The target is a bacterial protein of the ferritin family, and the binder is a 74-residue minibinder made of two helices joined by a loop.

Target sequence: MTESKSLEIIKHAILLERRGRAFYRKVSEQTEDSAVREFFEMMAGEENKHISVLSEQYNLLQKEGHFSSAFSDISDTGATITEALSNEIKEKISAASYESAAISAAIGFEENAVKLYSSRADETEDPEEKKIYTWLANWERQHSKMLVEIDKALVETIWMDNKFWPF

Starting binder: NKELRKEAKKIFFELKETFRLLVFRLSNSPDDDFDEDDEEDEEDFVEKIDKLLKRFKEGIEKFKKWVEEMKKEQ

Structure prediction before any mutation:
């Protein structure tokens, strides 16, 4: 059934988002710098927003048999604030730190989400479902771009400084 | 010591890449029980991530001690 496949995809998406949120929360709990901790907390919060949207769509599809892109209060204002934090923390994360490794690992989470959402958006013939996954895919691309830029800055610090010592 | 700094950079990148790959594989692991609710999956994932984070921090600590000792031997 087409509805059954759509429900399975939403459940898989929620699983990925919950795992990503858990990763960000666990990293933030172990981060000492307050600005860096806030960044990881904001990332977890944005994953939580995705979970809310997906859960709402799951219930709607299960009970009423359709998707709806009329989720009116969702904005990317948090993404703007998160981007500002990402620029601030580049100087605060030690290139040879656990947080640097966490940034690098997080790119994988975000790329998985982008792949899942963009693939479903391309596959589906339901215009409402397509709008939802296109929107989520674009949001996760912003996350991936931001993390990649942090990772690049940290890697360049290590390799361009011939006197750099890890630690 | 220029050679030691280069070696230390390579070791750190190897540790970082290993951690990234392990986290990636864990994040992509299949749901072992189709009927398992999302909270149970998340708790299992958190336990495994916590173990990986502890192992990585221990590896970084050992590497940090090695670097400090190599610096003193100059």
């Amino acid at each position: 059934m087409t509805e059954s496949k759509s429900l399975e995809i939403i459940k898989h998406a929620i699983l990925l988002e919950r795992r990503g949120r858990a990763f960000y929360r666990k990293v933030s709990e172990q981060t000492e710098d307050s600005a860096v901790r806030e960044f990881f907390e904001m990332m977890a919060g944005e994953e939580n927003k995705h979970i809310s949207v997906l859960s709402e769509q799951y219930n709607l599809l299960q009970k009423e048999g359709h998707f709806s892109s009329a989720f009116s209060d969702i904005s990317d204002t948090g993404a703007t604030i998160t981007e500002a934090l990402s620029n601030e923390i580049k100087e605060k994360i030690s290139a040879a730190s656990y947080e640097s490794a966490a940034i690098s690992a997080a790119i994988g989470f975000e790329e998985n989400a982008v792949k899942l959402y963009s693939s479903r958006a391309d596959e589906t013939e339901d215009p409402e479902e397509k709008k939802i996954y296109t929107w989520l895919a674009n949001w996760e691309r912003q996350h991936s771009k931001m993390l990649v830029e942090i990772d690049k800055a940290l890697v360049e610090t290590i390799w361009m400084d011939n006197k750099f010592w890890p630690f | 010591n220029k050679e030691l700094r280069k070696e230390a950079k390579k070791i750190f990148f190897e540790l970082k890449e290993t951690f990234r790959l392990l986290v990636f594989r864990l994040s992509n692991s299949p749901d072992d029980d189709f009927d398992e609710d999302d909270e149970e999956d998340e708790e299992d994932f958190v336990e495994k991530i916590d173990k990986l984070l502890k192992r990585f921090k221990e590896g970084i600590e050992k590497f940090k001690k090695w670097v400090e000792e190599m610096k003193k031997e100059q």

The site spans several of the target's helices. It includes a basic stretch (Arg18, Arg19, Arg21, Lys26), a largely nonpolar surface (Phe23, Tyr98, Ala101, Ala105, Phe109), and the chain's end, from Ile158 to Phe167. All structures and outcomes here come from a predictive model rather than measurement, so real binding may differ. Each design is compared with the parent sequence, the best one so far.

## Design 1

What do E36V in the loop and K64E in helix 2 do?

Result: The design is predicted to bind more tightly and becomes the parent sequence. Binder Glu36 had no steady contact, whereas valine packs against the target's Ile14 and Tyr58 and forms a backbone hydrogen bond with Arg18. Nearby, binder Phe34 gains the target's Lys11 and Ile14. Position 64 loses contact with target Phe167, and binder Glu42 loses its salt bridge to target Arg18. New nonpolar packing by the loop may outweigh these losses, though neither swap is tested alone.

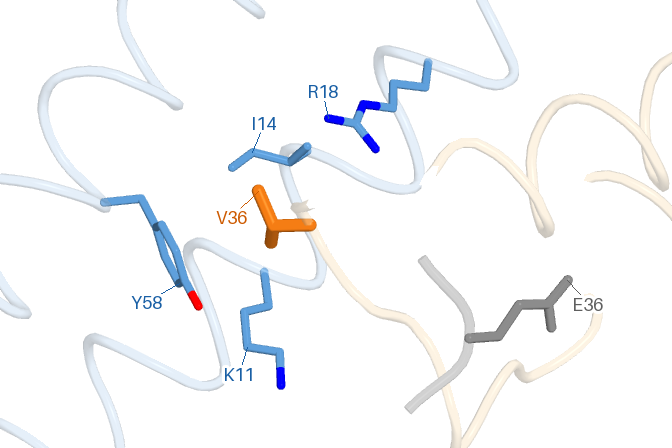
E36V beside target Lys11, Ile14, Arg18 and Tyr58, with the old binder laid onto the new pose, the old side chain gray, the new one orange and target residues blue. Here and below, any dashes link polar atoms that lie close in one sampled model; the text counts only contacts that most of the models share.

## Design 2

How do L4M and K9V, early in helix 1, affect binding?

Result: Predicted binding is about the same, so the parent sequence stays. Methionine meets the target's Phe167 as leucine did. Valine keeps target Ile158 and Trp165 but loses Trp159 and the hydrogen bond to Ile158's backbone. Binder Arg5 and Lys6 pick up that tryptophan, perhaps compensating.

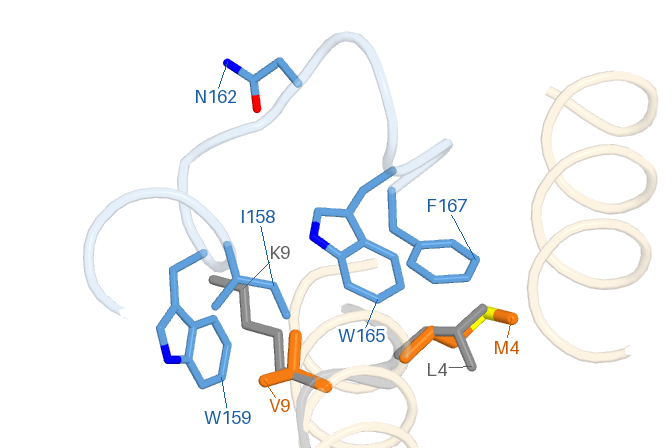
L4M and K9V with target Ile158, Trp159, Trp165 and Phe167.

## Design 3

What happens with K9Y and S27A, both in helix 1?

Result: The model expects little change, and neither swap is kept. Tyrosine, like valine, packs on the target's Ile158 and Trp165 without lysine's hydrogen bond. Ala27 retains serine's contact with target Phe109 and its bond to Arg19, which uses the binder's backbone and needs no hydroxyl.

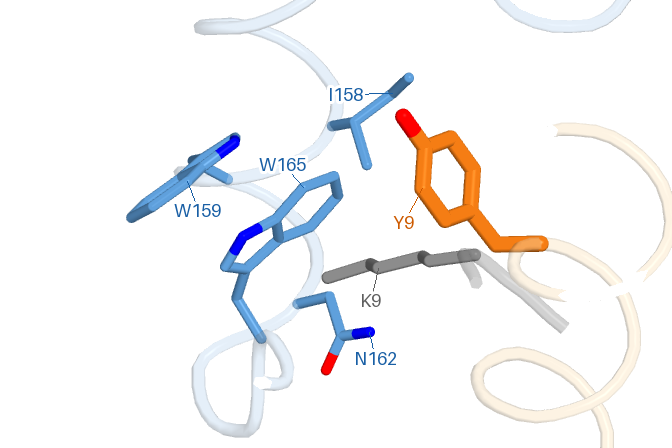
K9Y near target Ile158, Trp159 and Trp165.

## Design 4

How does the binder fare with F13V in helix 1 and F45L in helix 2?

Result: It is predicted to bind far more weakly, and both swaps are dropped. Binder Phe13 rested on the target's Trp159, a contact valine loses. Binder Phe45 spanned target Arg19, Ala22, Phe23 and Phe109, while leucine reaches only Arg19 and Phe109. The pose shifts, possibly because the smaller side chains leave these surfaces poorly filled.

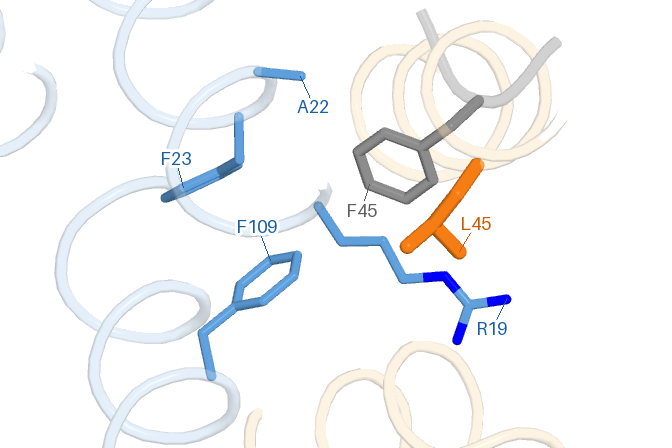
F45L among target Arg19, Ala22, Phe23 and Phe109.

## Design 5

What follows from A8V in helix 1 and E42R in helix 2?

Result: Weaker binding is predicted, so the parent sequence stands. Val8 keeps the target's Trp165 and adds Phe164. Arg42, however, loses glutamate's salt bridge to target Arg21 and finds no steady partner. A positive charge probably suits this basic stretch poorly, although the bulkier valine could also contribute.

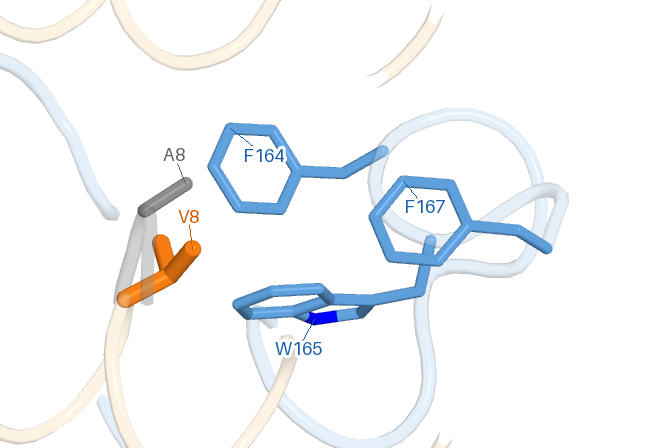
A8V beside target Phe164, Trp165 and Phe167.

## Design 6

Do V67W and K71V, late in helix 2, make a difference?

Result: Predicted binding hardly moves, and the swaps are set aside. Trp67 keeps valine's contact with the target's Phe167 and adds Trp165, while Val71 loses lysine's contact with target Pro166. The changes may offset each other, or this edge may matter little.

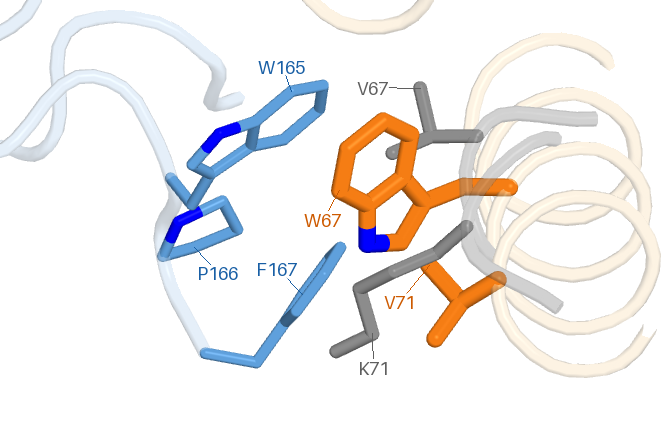
V67W and K71V near target Trp165, Pro166 and Phe167.

## Design 7

What comes of D31R in the loop and D50T in helix 2?

Result: This design is expected to bind more weakly and is not kept. Binder Asp50 formed a salt bridge with the target's Lys26 and a hydrogen bond with Gln30. Neutral threonine makes neither, only grazing Lys26 and Tyr98. Position 31 is marginal before and after, but now brings positive charge near target Arg19. Either swap could worsen the charge match.

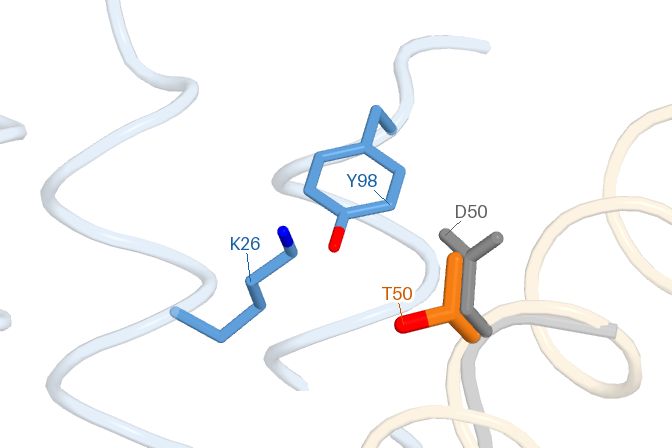
D50T near target Lys26 and Tyr98, with the old binder laid onto the new pose.

## Design 8

What happens when F45L is paired with D50V in helix 2?

Result: The model predicts much weaker binding, and the parent sequence stays. Of phenylalanine's partners, Leu45 keeps only the target's Arg19. Val50 still touches target Lys26 but cannot form aspartate's salt bridge or its hydrogen bond to Gln30. The pose shifts again. F45L is common to both large losses so far, which casts suspicion on it without isolating it.

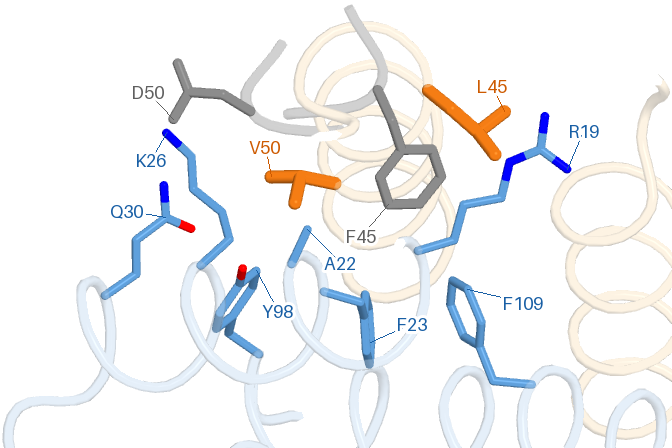
F45L and D50V with target Arg19, Phe23, Lys26, Gln30 and Phe109.

## Design 9

How do F12N and F19Q change helix 1's fit?

Result: Binding is predicted to be far weaker, so neither carries forward. Binder Phe12 covered the target's Ala95, Ala96 and Ile158, whereas asparagine only brushes Pro166 and Phe167. Gln19 trades packing on target Ala101 and Ala105 for a hydrogen bond to Ser104, and the binder moves. Polar amides are probably poor substitutes for rings on these alanine-rich surfaces.

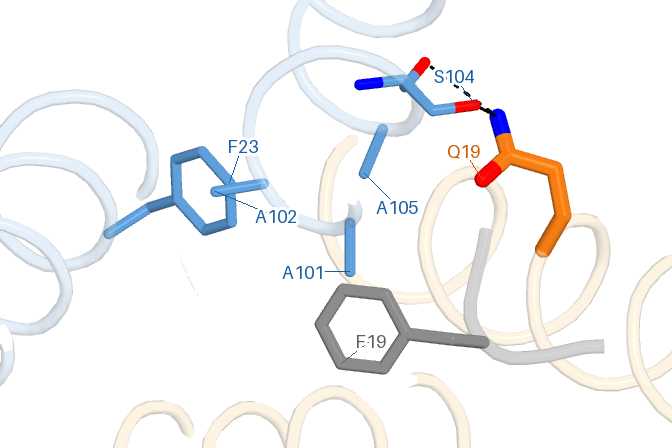
F19Q near target Ala101, Ser104 and Ala105.

## Design 10

What is the effect of F34K in the loop and I49L in helix 2?

Result: The binder is predicted to hold more weakly, and the swaps are discarded. Leu49 keeps isoleucine's contacts with the target's Phe23 and Lys26. Lys34 loses phenylalanine's packing on target Lys11, Ile14 and Leu15, and binder Val36 loses its contacts too. This suggests that the two nonpolar loop residues hold on together.

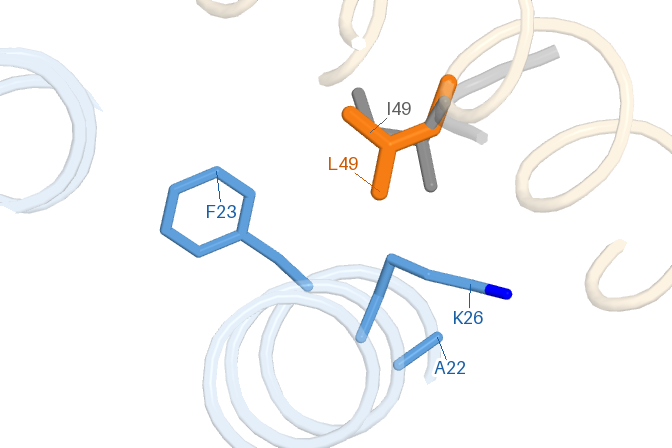
I49L beside target Ala22, Phe23 and Lys26.

## Design 11

Where do F12L in helix 1 and D41E in helix 2 lead?

Result: Predicted binding stays level, leaving the parent sequence in place. Leu12 loses the target's Ala95 but still covers Ala96 and Ile158. Glu41 preserves aspartate's salt bridge to target Arg19 and its contact with Leu15. Each swap keeps the position's chemical character, which may be enough.

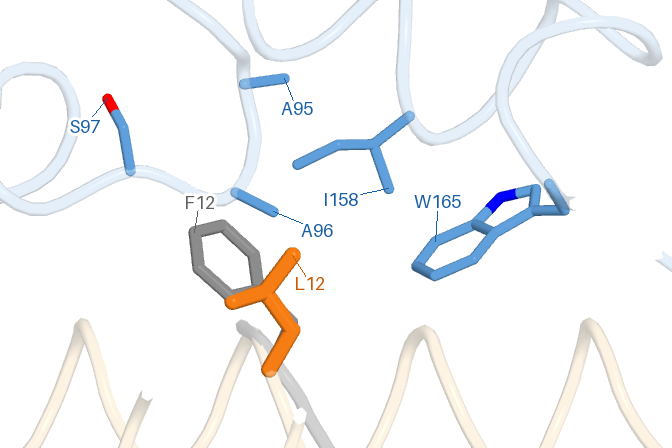
F12L with target Ala95, Ala96 and Ile158.

## Design 12

How does the design respond to R20A in helix 1 and K71L in helix 2?

Result: No clear change in binding is predicted, and neither is retained. Ala20 packs on the target's Ser104 and Ala105 as arginine did, so the long charged side chain appears dispensable. Leu71 loses target Pro166, as valine did earlier.

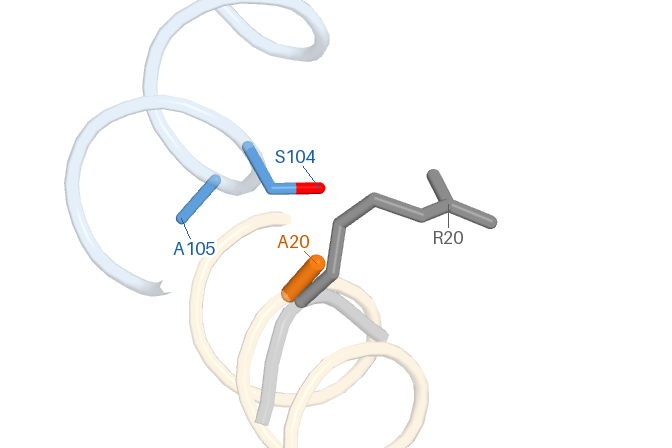
R20A beside target Ser104 and Ala105.

## Design 13

What do D38Q in the loop and F45W in helix 2 bring?

Result: The prediction is for weaker binding, so both are dropped. Gln38 keeps the backbone hydrogen bond to the target's Arg18, though it removes a negative charge. Trp45 retains target Arg19 and Phe23 but loses Ala22 and Phe109, and the pose shifts. Since the leucine designs also move, shape may matter here more than bulk.

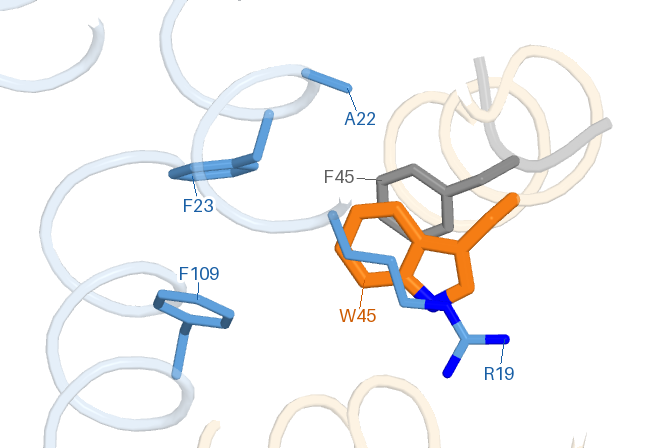
F45W among target Arg19, Ala22, Phe23 and Phe109.

## Design 14

What happens with L4K in helix 1 and E64V in helix 2?

Result: The design is predicted to bind more weakly and is set aside. Lys4 touches the target's Phe167 as leucine did, and position 64 has no steady contact either way. Elsewhere, binder Lys9 loses target Ile158 and binder Phe45 loses target Phe109. The swapped residues' own contacts do not explain the outcome.

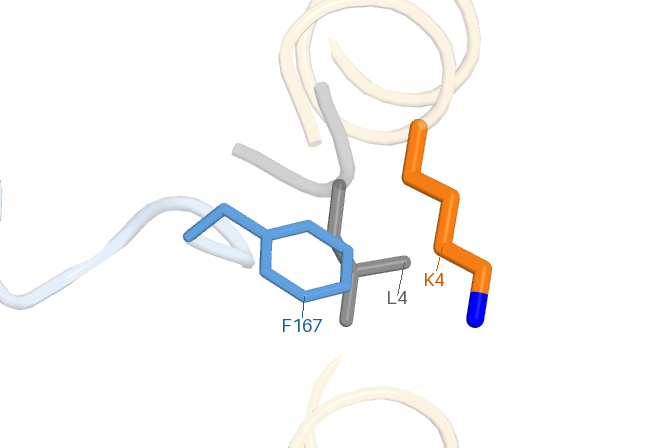
L4K next to target Phe167.

## Design 15

How does F12M in helix 1 combine with E64Q in helix 2?

Result: Computed binding is essentially unchanged, and the parent sequence remains. Met12 keeps only the target's Ala96 from phenylalanine's partners. Gln64, unlike glutamate, touches target Phe167 and hydrogen bonds to Ala96's backbone, which may offset the lost packing.

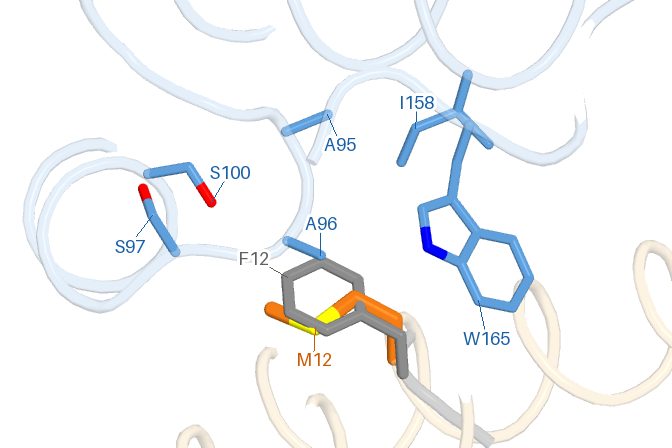
F12M near target Ala95, Ala96 and Ile158.

## Design 16

What results from D31N in the loop and L53T in helix 2?

Result: Tighter binding is predicted, and this becomes the parent sequence. Asn31, like aspartate, only skims the target's Leu15 and Arg19. The smaller Thr53 keeps target Tyr98 but gives up Lys26 and Val27. Meanwhile, binder Phe24 gains target Gly108 and binder Glu42 gains target Ala22. The helices may settle better, but the contacts offer no clear explanation, and neither swap can be credited alone.

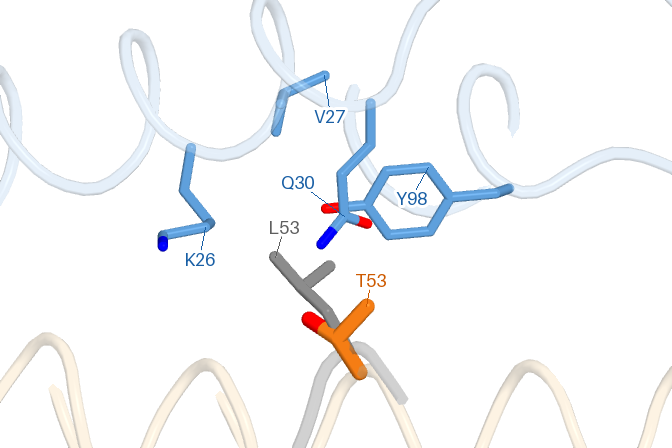
L53T with target Lys26, Val27 and Tyr98.

## Design 17

Do R5F and F24M, both in helix 1, alter binding?

Result: The model expects binding much like the new parent sequence's, so neither is kept. Phe5 exchanges arginine's salt bridge to the target's Asp161 and contact with Phe167 for packing on Asn162 and Trp165. Met24 keeps target Gly108 and trades Asn112 for Phe109. The new contacts may roughly replace the old.

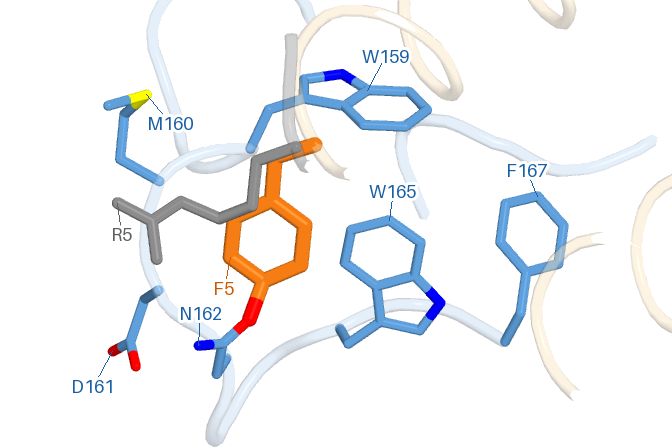
R5F near target Asp161, Asn162, Trp165 and Phe167.

## Design 18

What does F12Y in helix 1 do alongside I49L in helix 2?

Result: Predicted binding is about equal, and the parent sequence stays. Tyr12 keeps phenylalanine's packing and adds a hydrogen bond to the backbone of the target's Ser97, without evident benefit. Leu49 again preserves target Phe23 and Lys26. Its apparent tolerance here points to F34K as the likelier problem in design 10.

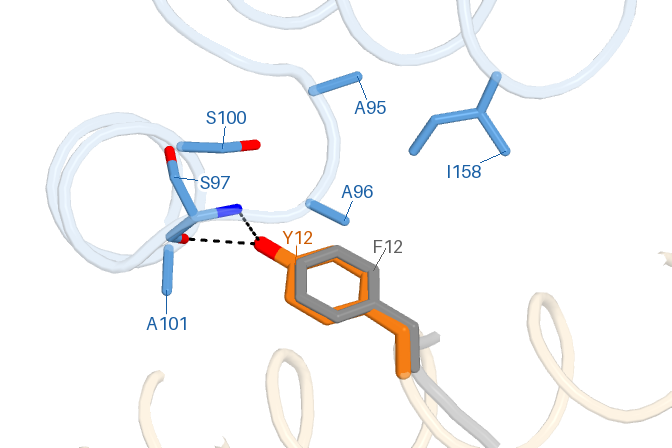
F12Y with target Ala95, Ala96, Ser97 and Ile158.

## What the target wants

Design 16 is the best overall, carrying D31N, E36V, L53T and K64E. It is predicted to bind far more tightly than the starting binder, with a confidently modelled interface.

Final binder: NKELRKEAKKIFFELKETFRLLVFRLSNSPNDDFDVDDEEDEEDFVEKIDKLTKRFKEGIEKFEKWVEEMKKEQ

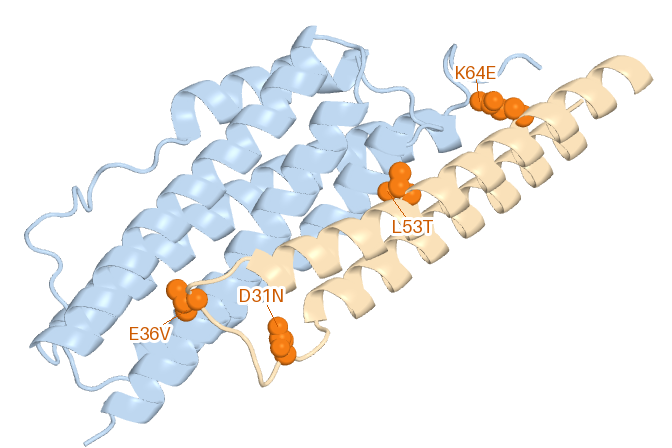
The final complex, with the target pale blue, the binder pale orange and side chains that differ from the start as orange spheres.

Because the swaps come in pairs, lessons about single positions are inferences. The predictions favor a nonpolar center, with binder Phe45 against the target's Arg19, Ala22, Phe23 and Phe109, and binder Phe19 over target Ala101 and Ala105. Binder position 12 suits a sizeable, largely nonpolar side chain near target Ala96, with leucine, methionine and tyrosine all tolerated. In the loop, binder Phe34 and Val36 are favored around target Ile14.

Along the basic stretch, the predictions favor acids at binder positions 41, 42 and 50, facing target Arg19, Arg21 and Lys26. Threonine fits at binder position 53, while positions 5, 9, 20, 24, 27, 67 and 71 appear flexible. They disfavor leucine or tryptophan at 45, polar amides at 12 and 19 together, lysine at 34, and removing the negative charge at 42 or 50.